The starting design was a 74-residue minibinder against 2-amino-4-hydroxy-6-hydroxymethyldihydropteridine pyrophosphokinase from Epilithonimonas.

Target sequence: MSYNDVILLLGSNINNPENNVKDALLEIEKKVGAIIAKSRVISTKPVEFDSFNIFCNIAIRIKTQFSPFRLLAEIKTIERSMGRLQDSSDLGVYNDRIIDIDIILYNNIRFISRKLVIPHAKNLYERDFAIGIIKQVQ

Starting binder: DEFEKLFDKFFEAAKKKGLVDKFYVPKKNGNPYFGLDGEKPFKKVKPYKPPKEVKEDPELLKLYKEMKEAVKKR

This is the structural model for those sequences.
């Protein structure tokens, strides 16, 4: 039985983003596969006065037995299980996620579909913060 | 959905036969992606034609044809 070599990018910018990322890593290792490499965590404070959430990202490399769409489904389950931003009592509900998990690379495949595009071109070629941390686990 | 299940079945069948790299590895002249689904956002992506190994394998050919039909029904 062979494993698949996958690079994921995780991000959070609401509530306690460093803890959100840490919790997602635990869920991934429990439910998806072994984490064999991690980048540094990028944490930044927002510059605007009325926004206080820290923006946090990490790239990881994992070994998993899941096929590409099964992997996507398991990742979406983790995102849903970690929940949504708690509603402010005065403002109403927005469906922002506590954690985002993107599949960046899956092995040597190149694949385009409505829900899954591998390699993930924006994070590999356009977003400087992502390019840097993804290189750390390649 | 039905395409996604069929794609994963096709992927696993190809993997067992040692053929995954032949189906999804980019070609030199700009045909880099398996493009059965979601091709609209990537207008420059040329359709990937199945290689001989898929056409000559009844299991892989059946799954490929079923994937094409699932895309049409969307």
């Amino acid at each position: 039985m062979s494993y698949n070599d996958v690079i994921l990018l995780l991000g959070s910018n609401i509530n306690n983003p460093e803890n959100n990322v840490k919790d997602a890593l635990l869920e991934i290792e429990k439910k998806v596969g072994a984490i064999i490499a991690k980048s540094r965590v990028i944490s930044t404070k927002p510059v605007e006065f009325d926004s206080f959430n820290i923006f946090c990202n990490i790239a990881i490399r994992i070994k998993t037995q899941f096929s590409p769409f099964r992997l996507l489904a398991e990742i979406k389950t983790i995102e849903r299980s970690m929940g949504r931003l708690q509603d402010s009592s005065d403002l109403g509900v927005y469906n922002d996620r506590i954690i985002d998990i993107d599949i960046i690379l899956y092995n040597n495949i190149r694949f385009i579909s409505r829900k899954l595009v591998i390699p993930h071109a924006k994070n590999l070629y356009e977003r400087d913060f992502a390019i840097g941390i993804i290189k750390q686990v390649q | 959905d039905e395409f996604e299940k069929l794609f994963d079945k096709f992927f696993e069948a190809a993997k067992k036969k040692g053929l995954v790299d032949k189906f999804y590895v980019p070609k030199k002249n700009g045909n880099p992606y398996f493009g059965l689904d979601g091709e609209k956002p990537f207008k420059k992506v040329k359709p990937y034609k199945p290689p001989k190994e898929v056409k000559e394998d009844p299991e892989l050919l059946k799954l490929y044809k079923e994937m094409k039909e699932a895309v049409k029904k969307r």

However plausible they look, all the structures and binding effects here were computed, and none was measured.

The binder's first helix laid F3, F7 and F11 across a hydrophobic patch formed by target P68, F69, Y106 and F111, with binder E4, D8, E12 and K15 making polar contacts around it. The second helix and the long loop after it followed the target loop running from I109 to V117.

Step 1 was Y24F, in the second helix, and it came out ahead in the prediction. The ring still rested on target I109, and position 24 gained a backbone hydrogen bond with target R110. Binder V25 also settled against target N108 and I109, although binder F34 lost its backbone bond to target I112. Removing the hydroxyl may have let this segment sit closer. This became the working design.

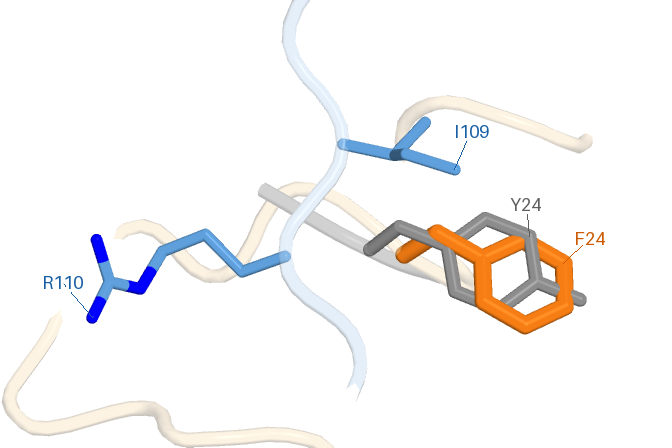
Y24F beside target I109 and R110, with the old side chain gray, the new one orange and target residues blue. Dashes in these pictures mark polar contacts in a single prediction; the text follows the consensus of the predictions, so the two can differ.

Step 2 paired F7W in the first helix with E39D in the loop, and predicted binding was essentially unchanged. Tryptophan covered the same target P68, F69 and F111 as phenylalanine. The shorter acid traded packing against target R114 for a salt bridge to it and contact with target S113. Neither edit was kept.

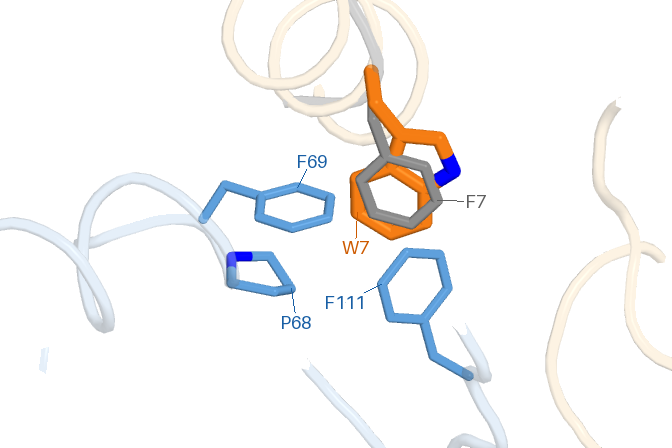
F7W with target P68, F69 and F111.

The loop edit Y33E, step 3, was predicted to be tolerated. The tyrosine had leaned on target I112, while glutamate found no steady partner, so that contact apparently mattered little in this design. The working design kept Y33.

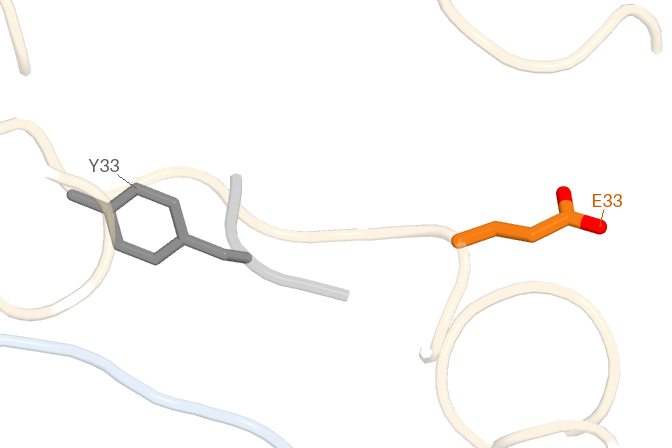
Y33E, with the old binder laid onto the new pose and no target residue near enough to draw.

In step 4, D8L in the first helix was strongly disfavored by the calculation and was dropped. The aspartate had sat against target S67 and F69 and hydrogen-bonded to the backbone of target F69 and R70. Backbone NH groups at the start of a helix are good partners for a carboxylate, and leucine's side chain cannot accept their hydrogen bonds. That may be why the variant could not be placed reliably.

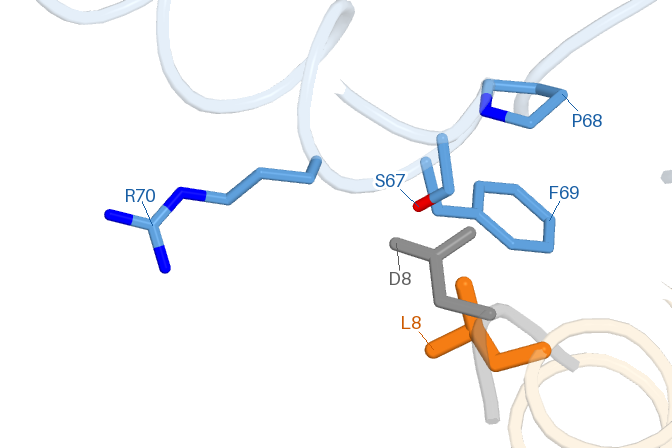
D8L with target S67, P68, F69 and R70.

Step 5 combined D8F with the loop edit F42I and came out far behind in the prediction. Binder F42 had touched target I112, but the new pose was too uncertain to read contacts from. Loss of the aspartate's hydrogen bonds is the likelier cause, though F42I was not tested alone. Both were discarded.

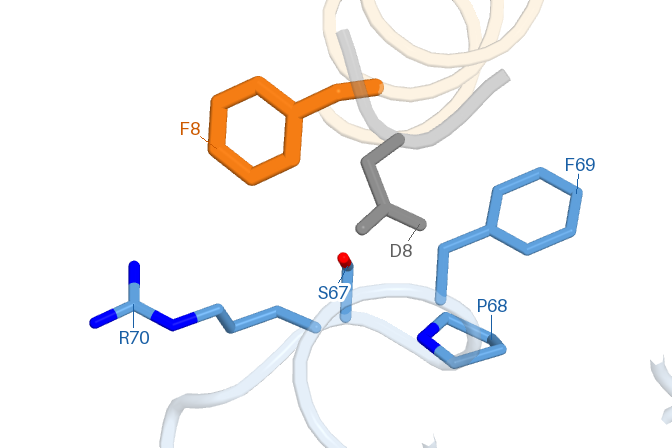
D8F with target S67, P68, F69 and R70.

With D8V and the loop edit P32W in step 6, predicted binding was greatly reduced. Valine only grazed target S67, F69 and R70, and along the same helix binder E12 and K15 lost hydrogen bonds to target S67 and N4, respectively. Tryptophan, like proline, hardly reached target R110. The losses point toward position 8, and the pair was not kept.

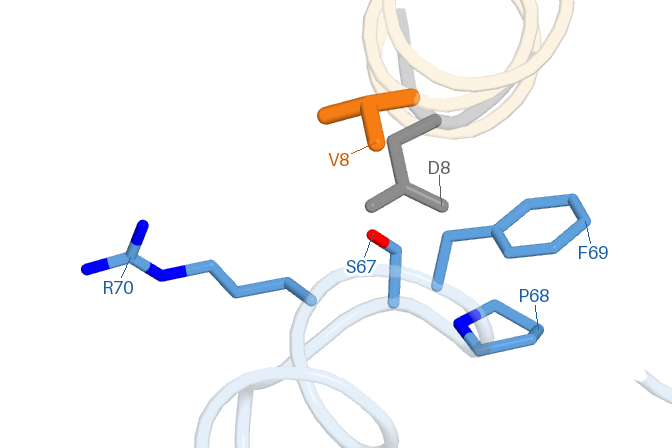
D8V with target S67, P68, F69 and R70.

Step 7, P32F alone, left the prediction about level. Proline had brushed target R110, and the ring merely brushed target R110 and I112, probably burying too little surface to help. Proline stayed.

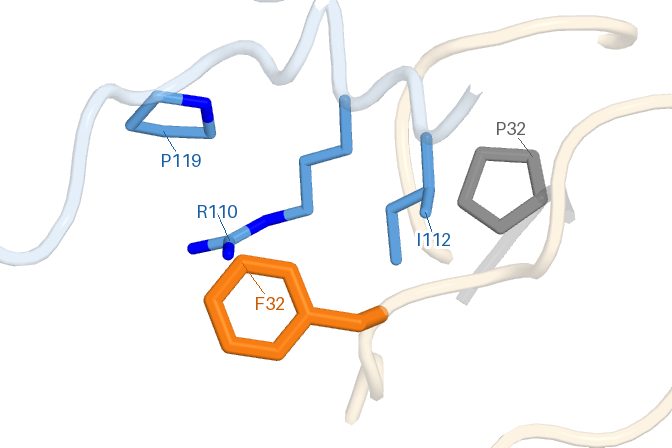
P32F with target R110, I112 and P119, the old binder laid onto the new pose.

Step 8 made two loop edits, G35Y and F42D, and the calculation favored them. Glycine had made no steady contact, whereas Y35 lay against target I112. Position 42 gave up its own contact with that isoleucine, and binder F34 regained its backbone bond to it. One aromatic ring seems to have taken over from another, but the credit cannot be divided. Both edits entered the working design.

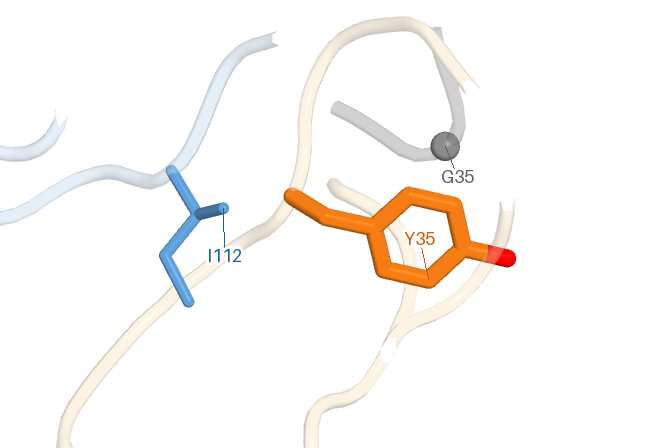
G35Y with target I112, the old binder laid onto the new pose.

D8K, step 9, was predicted to be severely damaging and was rejected. No dependable pose emerged. Lysine would put a positive charge where aspartate had accepted hydrogen bonds from the backbone of target F69 and R70, presumably a poor match for that end of a helix.

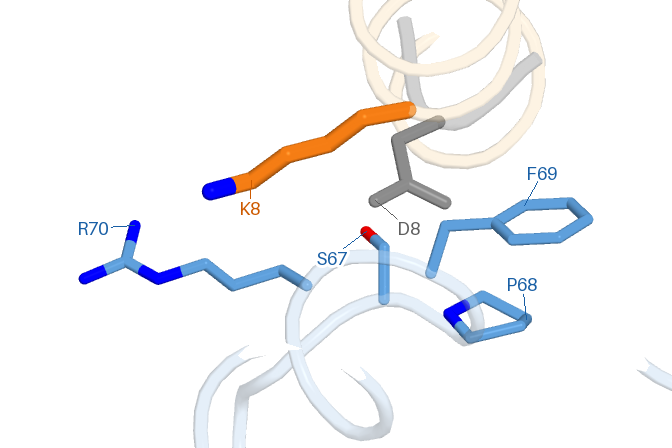
D8K with target S67, P68, F69 and R70, the variant laid onto the earlier design's pose.

In step 10, F24L with P32Q made no real difference to predicted binding. Leucine preserved both the packing with target I109 and the backbone bond to target R110, suggesting that position 24 does not require a ring. Glutamine remained at the fringe of target R110. The working design stayed as it was.

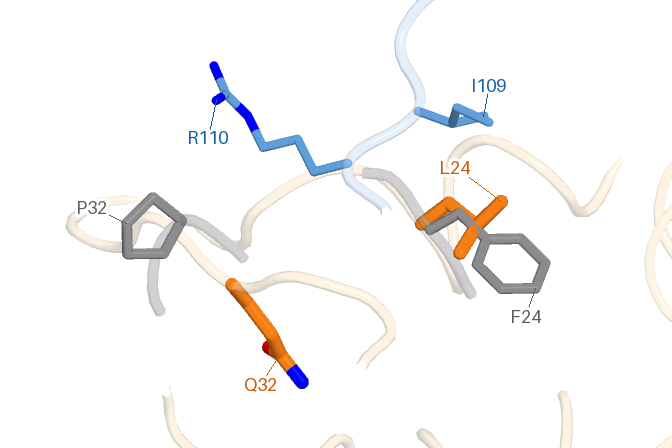
F24L and P32Q with target I109 and R110.

Step 11, V25N just past the second helix, was predicted to be advantageous. Valine had rested on target N108 and I109, while asparagine only skimmed N108, so its own contacts do not explain the gain. Elsewhere, the backbone of binder P32 bonded to target R110, binder F3 reached target F111, and binder E39 met target S113. Asparagine may have let the loop settle differently. The edit was carried forward.

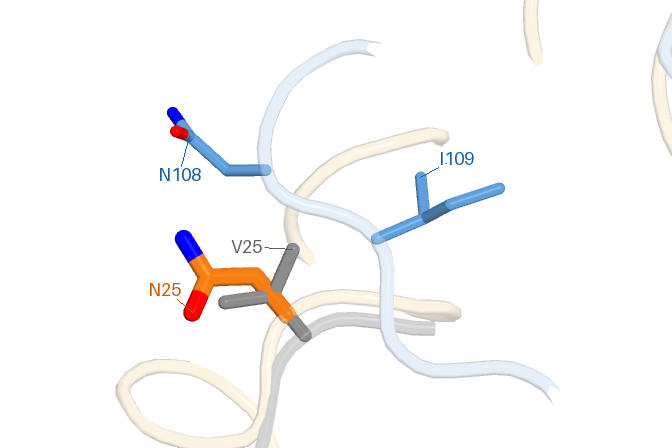
V25N with target N108 and I109.

N25S and P26Q together, step 12, fell far behind in the prediction. Serine gained a hydrogen bond to the backbone of target N108, and glutamine added one to target R110 while keeping the packing proline had supplied. Further along the loop, however, binder E39 lost its contact with target S113 and its bond to the backbone of target R114. Proline's rigidity may have been worth more than the new bonds, though the edits were not separated. Neither was retained.

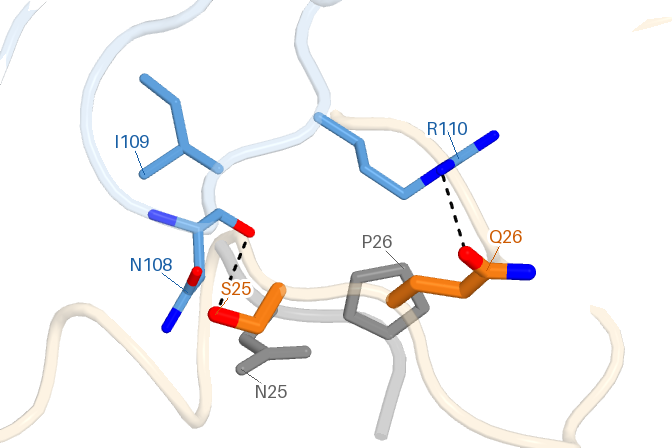
P26Q and N25S with target N108, I109 and R110.

Step 13 tried Y35W, which reduced predicted binding. The larger ring made only glancing contact with target I112, where tyrosine had packed. Binder D37 also took over from binder E39 at target S113 and the R114 backbone. Tryptophan probably fitted this spot less well, and Y35 remained.

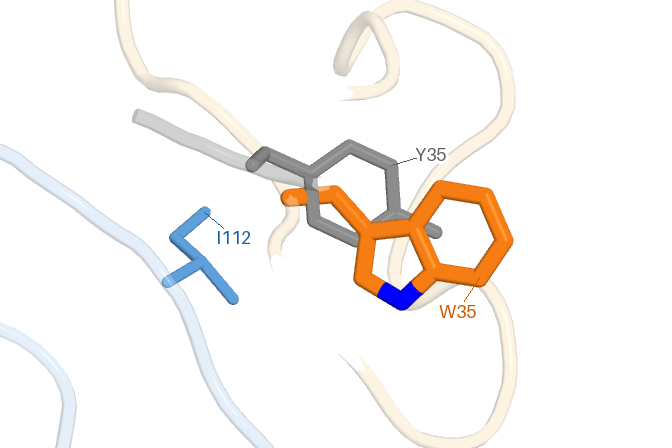
Y35W with target I112.

In step 14, E39Y was heavily disfavored by the calculation. Tyrosine spread over target I112, S113 and R114 but lacked glutamate's hydrogen bond to the R114 backbone. Binder P32 and Y33 also lost their bonds to target R110. The added packing apparently could not replace these polar links, so E39 stayed.

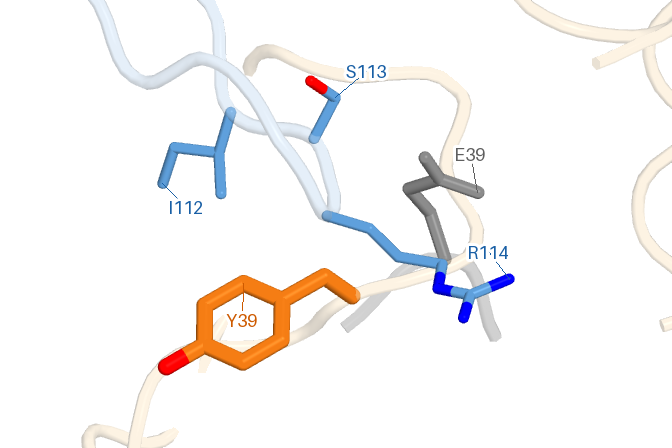
E39Y with target I112, S113 and R114.

Step 15 put E4L and D8Y into the first helix, and predicted binding dropped sharply. Binder E4 had lain against target F69 and formed a salt bridge with target K115, while binder D8 had held the target backbone. Without these acids, no trustworthy pose was found. This fits the other position 8 variants and leaves the cost of E4L unknown. Both edits were set aside.

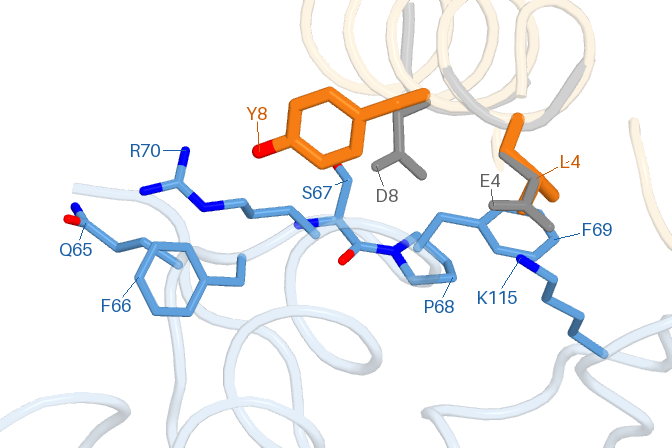
D8Y and E4L with target Q65, F66, S67, P68, F69, R70 and K115, the variant laid onto the earlier design's pose.

Step 16, F11V in the first helix with N25R in the loop, was predicted to be very damaging. Phenylalanine had spanned target S67, P68 and Y106, whereas valine reached only P68. Arginine, like asparagine, scarcely met target N108, but binder P32 and E39 lost their hydrogen bonds to the target. Both reduced hydrophobic cover and a shifted loop could have contributed, and the pair was dropped.

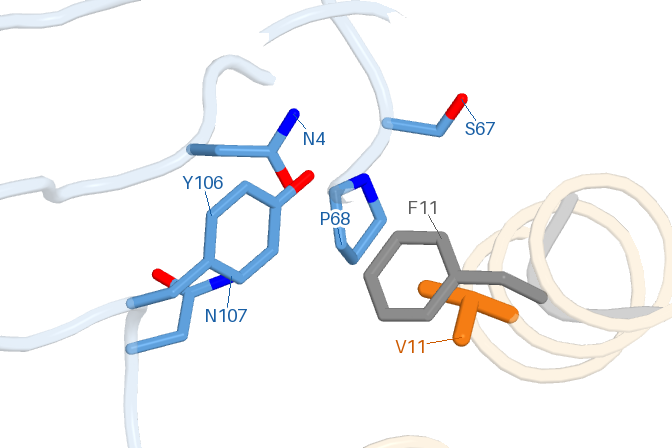
F11V with target N4, S67, P68, Y106 and N107.

The loop edit F34V came out behind in the prediction at step 17. Valine still touched target F111 and kept the backbone bond with target I112, but the one with target R110 was gone. New contacts from binder L36 to target F111 and I112 did not make up for the change. The ring may help align the two backbones, and F34 was retained.

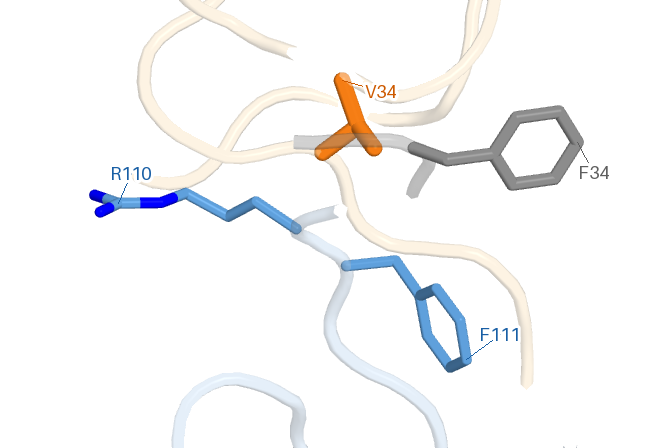
F34V with target R110 and F111.

Step 18, E12S in the first helix, was neutral in the calculation. Glutamate had contacted and hydrogen-bonded to target S67, which serine hardly reached, so that bond appears dispensable. The edit was not adopted.

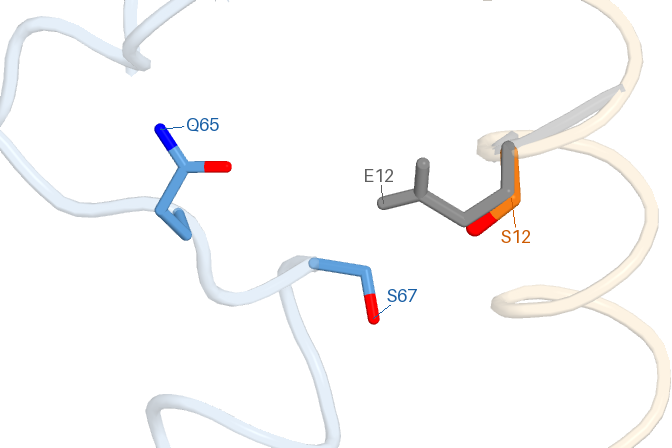
E12S with target Q65 and S67.

Y33Q, in step 19, was disfavored by the calculation and was not kept. By now the tyrosine hydrogen-bonded to target R110 and lay across target R110, F111 and I112. Glutamine lost that bond and the F111 contact, and binder P32 and F34 lost their backbone bonds to target R110. Y33E had been tolerated when the ring touched only target I112, so the position probably mattered more once the loop had changed around it.

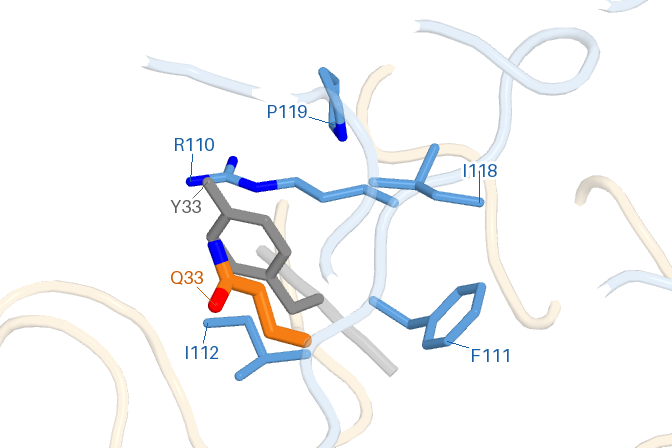
Y33Q with target R110, F111, I112, I118 and P119.

The best design overall was the working design from step 11, carrying Y24F, V25N, G35Y and F42D. It came out far ahead of the start in the prediction, with a confidently modelled interface.

Final binder: DEFEKLFDKFFEAAKKKGLVDKFFNPKKNGNPYFYLDGEKPDKKVKPYKPPKEVKEDPELLKLYKEMKEAVKKR

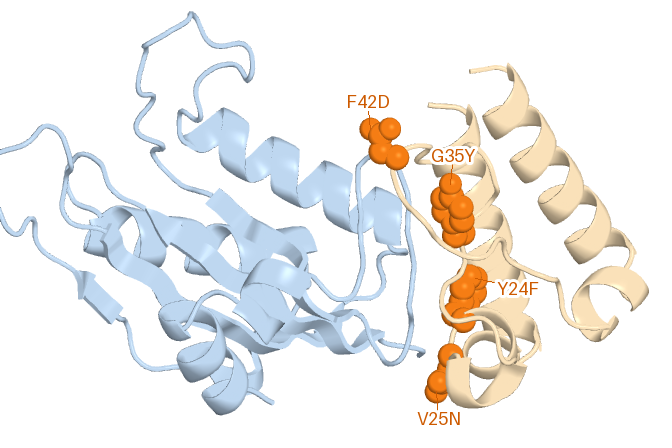
The whole final complex, with the target pale blue, the binder pale orange and the side chains that differ from the start as orange spheres.

Against this target, the predictions favor a binder that holds two neighboring surfaces. On the binder's first helix, they favor aspartate at position 8, facing the backbone of target F69 and R70. Every variant with a hydrophobic, aromatic or positive residue there fared far worse. Around it, aromatic side chains at binder positions 3, 7 and 11 cover target P68, F69, Y106 and F111, while position 12 appears more forgiving.

Along target I109 to R114, the predictions favor backbone pairing supported by well-fitted side chains. In the binder, that means phenylalanine or leucine at 24, asparagine over valine at 25, tyrosine at 33 and 35, phenylalanine at 34, an acid at 39 and probably proline at 26. They argue against shrinking the rings at 33 and 34, and probably 11, and against adding bulk at 35 or 39. Extra contacts did not improve predicted binding when they came at the cost of the loop's existing hydrogen bonds to target R110 and R114.